The target is an ArsR family transcriptional regulator: MDRQTAEQLAKLLKAVADPARLQLLALINSSPGKSACACDLTQPLGLSQPTVSHHLKVLKEAGIVDREQRGTWAWFSINQSRLQQIAQALA

The starting binder is an antibody Fv: VH: QVQLQESGPGLVKPSQTLSLTCSFSGFSDTYSLPTFGWIRQPSGKGLEWLAHIFYDDEKDYNPSLKSRLTISKDTSKNQVSLKITSVTAADTAVYFCARAWGHNGVLNSWGQGTLVTVSS VL: DIQMTQSTSSLSASVGDRVTITCRASQSIDNIVNWYQQKPGKAVKLLIYWAKNLQSGVPSRFSGSGSGTDYTLTISSLQQEDFATYFCQQAYDESWTFGQGTKLEIK

Numbering runs sequentially along each chain. Binder residues carry the prefix VH or VL, and residues without one belong to the target. All structures and outcomes here are computed rather than measured, with each effect judged from a predicted interface.

The site includes a nonpolar helical patch made of A26, L27, P44 and L45, with C39, the acidic D40 and Q43 nearby. Beside it run S30 through G33, followed by a strand and loop surface bearing S35, A36, R70, G71 and W75.

In the starting model, VH Y31 lies against L27 and L45, and VH L33 against D40 and P44. VH W101 spans L27, S31, P32, A36 and D40, while VH Y55 and VH H103 both hydrogen bond to D40. The light chain meets G33, S35, R70, G71 and W75. This design is the first running best.

## Trial 1: VH Y55R and VH H103Y

Together, VH Y55R and VH H103Y are expected to lower affinity for the target sharply. Both original side chains hydrogen bond to D40, and VH H103 also does so through its backbone. The variant cannot be placed reliably on the target, so its contacts are unknown. Disruption of the bonds around D40 is a reasonable inference, even though arginine offers a complementary charge, but the two replacements cannot be judged separately.

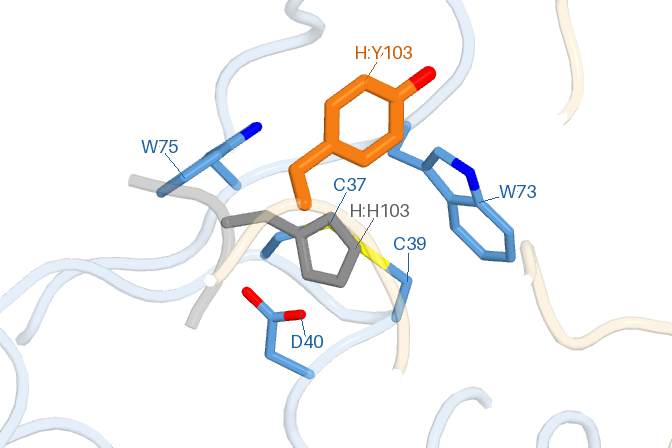
VH H103Y near target C39, D40 and W75, with the old side chain gray, the new one orange and target residues blue. These views use one predicted model apiece and draw its polar contacts as dashes; a bond that most other predictions lack is treated as absent in the text.

## Trial 2: VH D56S and VL D30L

VH D56S with VL D30L, modelled against the target: a probable wash. VH D56 only grazes Q43, and the serine makes no lasting contact. VL D30 skims Q69, R70 and G71, while the leucine skims E68 and Q69. Both positions sit at the rim, which may explain why removing two charges matters so little. The starting design remains the running best.

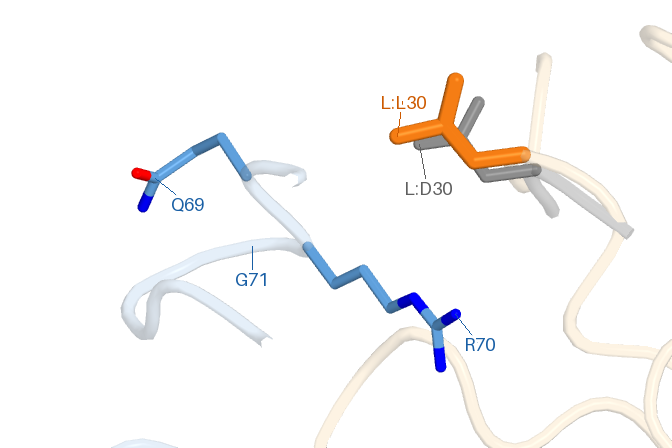
VL D30L beside target Q69, R70 and G71.

## Trial 3: VH D56N and VH N104S

For the variant carrying VH D56N and VH N104S, predicted affinity increases relative to the running best. VH N56 brushes Q43 just as the aspartate does. VH N104 rests on W75, whereas the smaller serine rests on P32. Elsewhere, VH W101 gains contact with S30 and a hydrogen bond to its backbone, VL W50 reaches P32, and VL I32 leaves R70. A closer fit around S30 and P32 may be responsible, though neither replacement is tested alone. Both are carried forward.

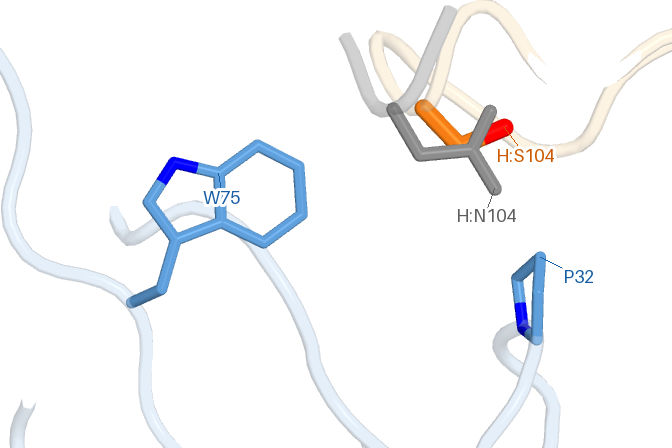
VH N104S with target P32 and W75.

## Trial 4: VL W50M

VL W50M is expected to lower affinity for the target. The tryptophan lies against P32, S35 and W75, while methionine makes only glancing contact with P32, G33 and R70. The hydrogen bond from VH W101 to S30 also disappears. A thin, flexible chain probably cannot cover this surface as a broad ring does, and the tryptophan stays.

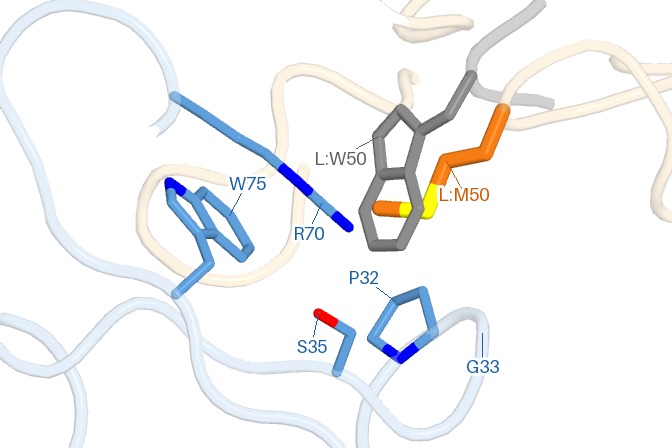
VL W50M among target P32, G33, S35, R70 and W75.

## Trial 5: VH Y31D and VH Y55H

VH Y31D with VH Y55H: a probable impairment. VH Y31 covers A26, L27 and L45, and aspartate holds none of them. VH H55 keeps the tyrosine's hydrogen bond to D40 and adds one to Q43, while VH W101 loses L27 and S30. The contacts point toward the cost of offering a charge to a nonpolar patch, although the histidine may contribute. Neither replacement is kept.

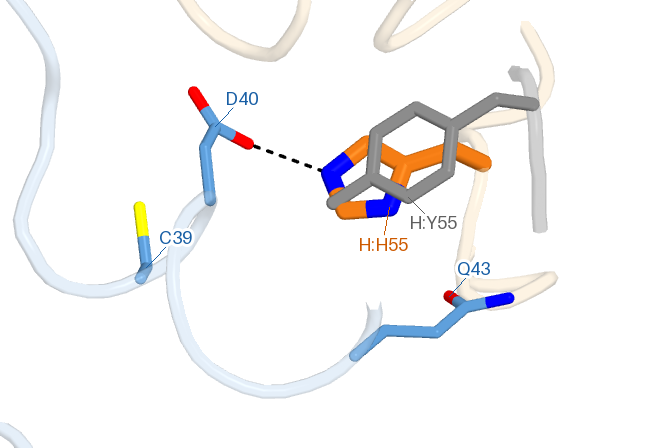
VH Y55H with target C39, D40 and Q43.

## Trial 6: VH S104G

With VH S104G, computed affinity roughly matches that of the running best. The serine's contact with P32 gives way to a faint one between glycine and W75. VL W50 also leaves P32, while VL I32 regains R70. The serine hydroxyl therefore seems dispensable, but with no clear gain from glycine, VH S104 stays.

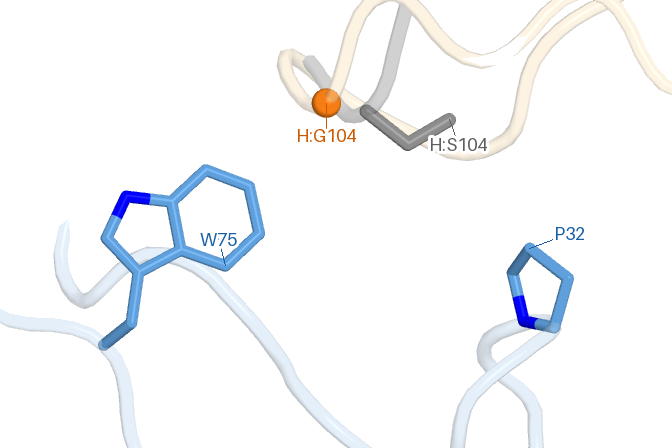
VH S104G near target P32 and W75.

## Trial 7: VH D29S

VH D29S is expected to raise affinity for the target. The aspartate has no stable partner on the target, and serine just reaches S30. So light a contact hardly explains the gain. One possibility is that a small neutral residue is easier to accommodate at this edge than a strongly hydrated carboxylate. VH D29S joins the running best.

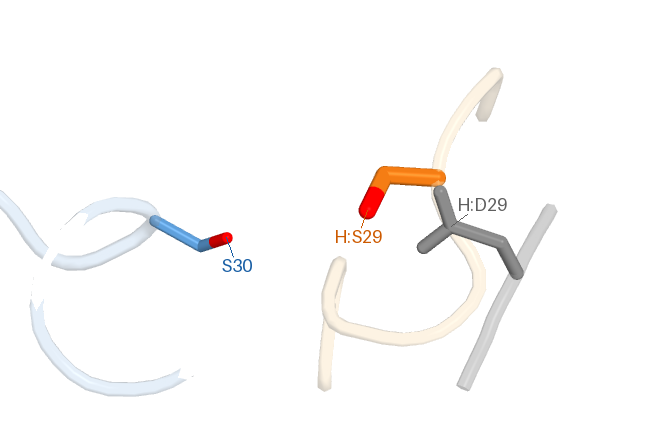
VH D29S beside target S30.

## Trial 8: VH Y31K and VL Y92P

VH Y31K with VL Y92P: a probable impairment, and a large one. The binder adopts a different pose, in which the lysine grazes S48 and Q49, away from the tyrosine's partners A26, L27 and L45. VL Y92 rests on G71, but proline finds no consistent contact. Losing aromatic rings at two separate parts of the site plausibly unseats the binder, and proline may also distort its loop. The pair is dropped.

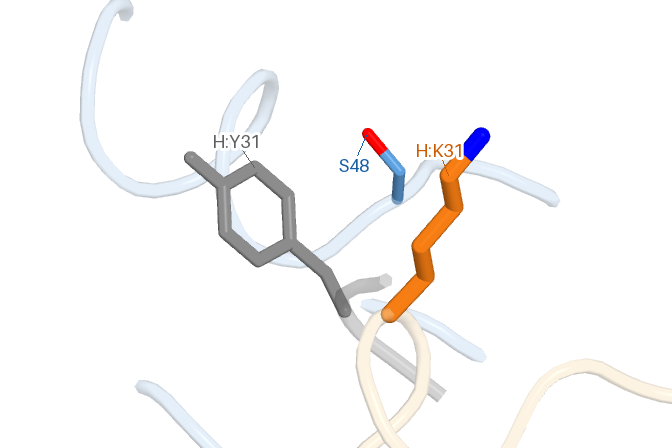
VH Y31K near target S48, with the old binder laid onto the new pose.

## Trial 9: VH Y31T and VH W101M

For the variant with VH Y31T and VH W101M, predicted affinity falls far below that of the running best. Threonine retains only a trace of contact with L27. Methionine still lies along S30, S31 and P32, but gives up L27, A36 and D40, and it has no ring NH to donate to the S30 backbone. Both replacements thin the cover over L27, a likely part of their joint cost. Neither is kept.

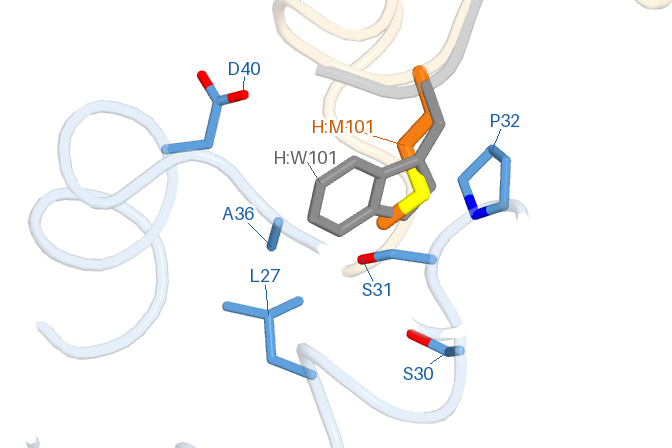
VH W101M among target L27, S30, S31, P32, A36 and D40.

## Trial 10: VH N108Q

VH N108Q is expected to raise affinity for the target. Asparagine makes no persistent contact, whereas glutamine, the same amide on a chain one methylene longer, comes to the edge of P32. The extra reach may help, though the contact is too slight to be a full explanation. VH N108Q is carried forward.

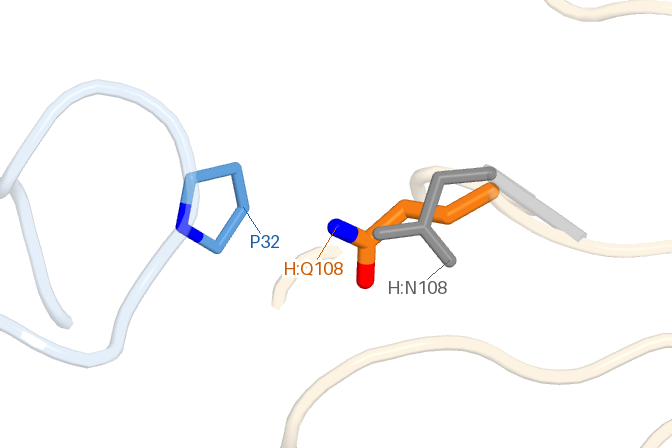
VH N108Q beside target P32.

## Trial 11: VH Y31N and VH L33V

VH Y31N with VH L33V: probably a severe impairment. Asparagine leaves A26, L27 and L45 and merely brushes S30. In the running best, VH L33 touches both L27 and P44, and the shorter valine keeps only P44. Across the interface, VL D30 and VL Y92 lose their contacts with G71. The smaller side chains appear to leave the nonpolar patch underfilled, and the running best is unchanged.

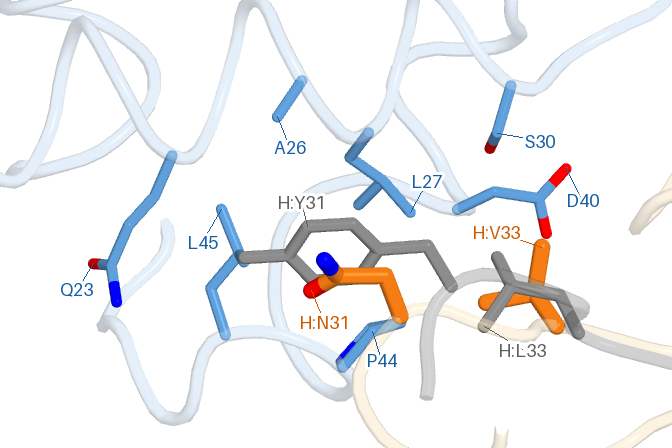
VH Y31N and VH L33V with target residues including A26, L27, S30, P44 and L45.

## Trial 12: VH G102K

With VH G102K, modelled affinity drops steeply relative to the running best. The glycine lies just within reach of D40, between VH W101 and VH H103. No dependable pose emerges for the lysine variant, so there are no new contacts to read. A nearby acid might seem to invite lysine, but this position may lack the room, or may need a backbone shape that glycine adopts most easily. Glycine stays.

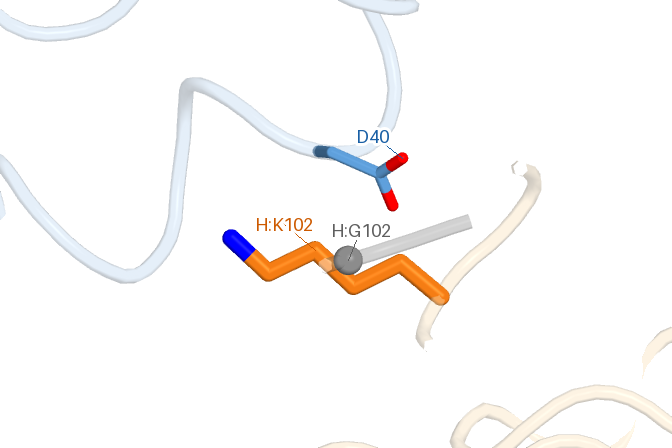
VH G102K near target D40.

## Trial 13: VH Y31N and VH G102A

VH Y31N and VH G102A together are expected to lower affinity greatly. Alanine sits more fully against D40 than glycine does, but asparagine has none of the tyrosine's contacts, and both VH L33 and VH W101 lose L27. Uncovering the nonpolar patch is again a plausible cause. Whether alanine alone would be tolerated remains open, and neither replacement is kept.

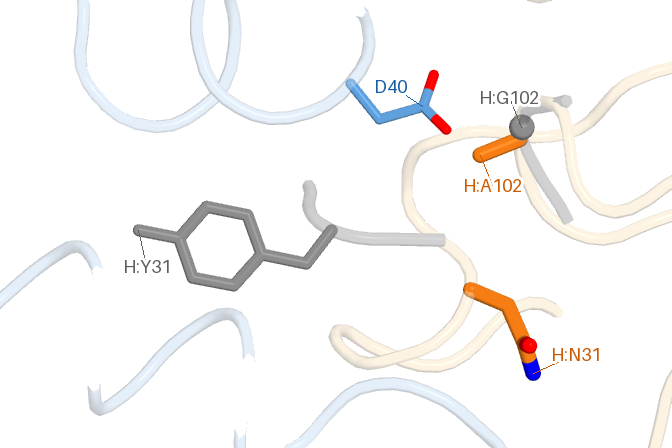
VH Y31N and VH G102A with target D40, the old binder laid onto the new pose.

## Trial 14: VH W101M and VH Q108I

VH W101M with VH Q108I: probably a large impairment. Of the tryptophan's broad footprint, methionine retains only P32, while isoleucine loses the glutamine's light touch on that residue. VH Y31 also slips off A26 and L45, and VH L33 off L27. The tryptophan may help seat its neighbours, although the isoleucine's share cannot be separated. The pair is dropped.

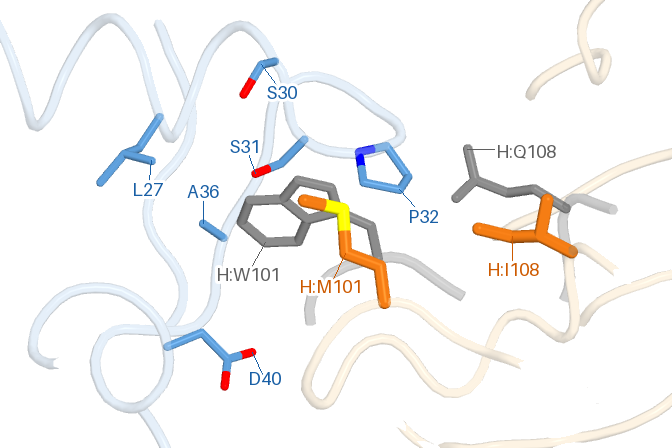
VH W101M and VH Q108I with target L27, S30, S31, P32, A36 and D40.

## Trial 15: VH N56Y

For variant VH N56Y, predicted affinity decreases relative to the running best. Tyrosine settles against Q43, which asparagine only grazes, and VH V106 and VH Q108 both gain packing against P32. These contacts do not explain the loss, a reminder that more contact need not mean a more favorable interface. VH N56 stays.

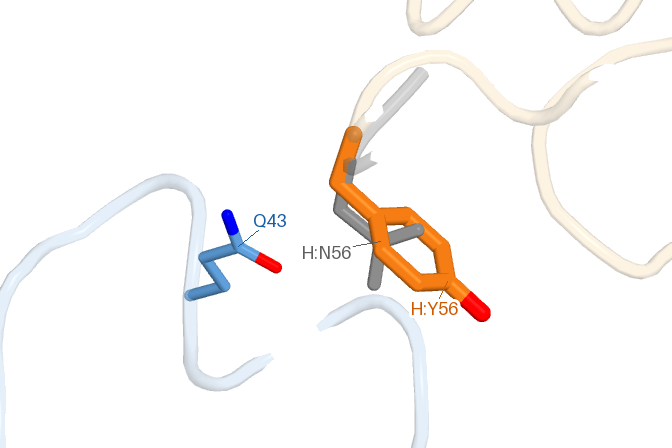
VH N56Y beside target Q43.

## The final design and what the target wants

The overall best design carries VH D29S, VH D56N, VH N104S and VH N108Q: VH: QVQLQESGPGLVKPSQTLSLTCSFSGFSSTYSLPTFGWIRQPSGKGLEWLAHIFYNDEKDYNPSLKSRLTISKDTSKNQVSLKITSVTAADTAVYFCARAWGHSGVLQSWGQGTLVTVSS VL: DIQMTQSTSSLSASVGDRVTITCRASQSIDNIVNWYQQKPGKAVKLLIYWAKNLQSGVPSRFSGSGSGTDYTLTISSLQQEDFATYFCQQAYDESWTFGQGTKLEIK

It is predicted to bind far better than the starting design, with moderate confidence in the modelled interface.

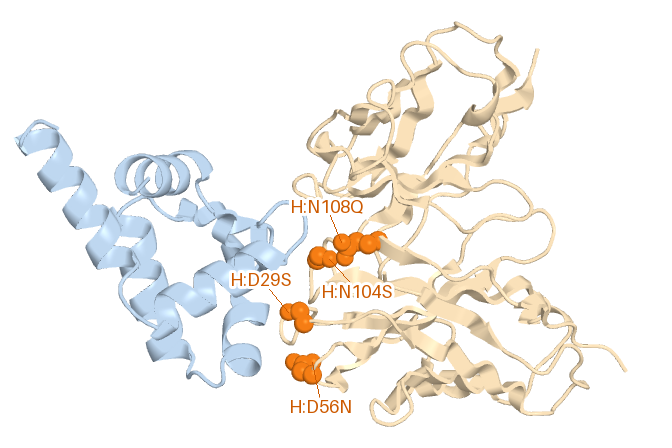
The whole final complex, with the target pale blue, the binder pale orange and the side chains that differ from the start as orange spheres.

The predictions favor large nonpolar side chains over the helical patch: VH Y31 on A26, L27 and L45, VH L33 on L27 and P44, and VH W101 bridging L27, P32 and D40 while bonding to the S30 backbone. They also favor hydrogen bond donors for D40, supplied by VH Y55 and VH H103. The case for these residues rests on contacts and paired replacements. Single replacements support a broad aromatic ring at VL W50, over P32, S35 and W75, and glycine over lysine at VH G102.

Around this core, the predictions favor modest, neutral side chains: serine at VH 29, asparagine at VH 56, serine or glycine at VH 104, and glutamine at VH 108. They argue against trading the central aromatic rings for small, charged or flexible side chains, putting a long charged residue at VH 102, or adding a bulky ring at VH 56 simply because it makes more contact.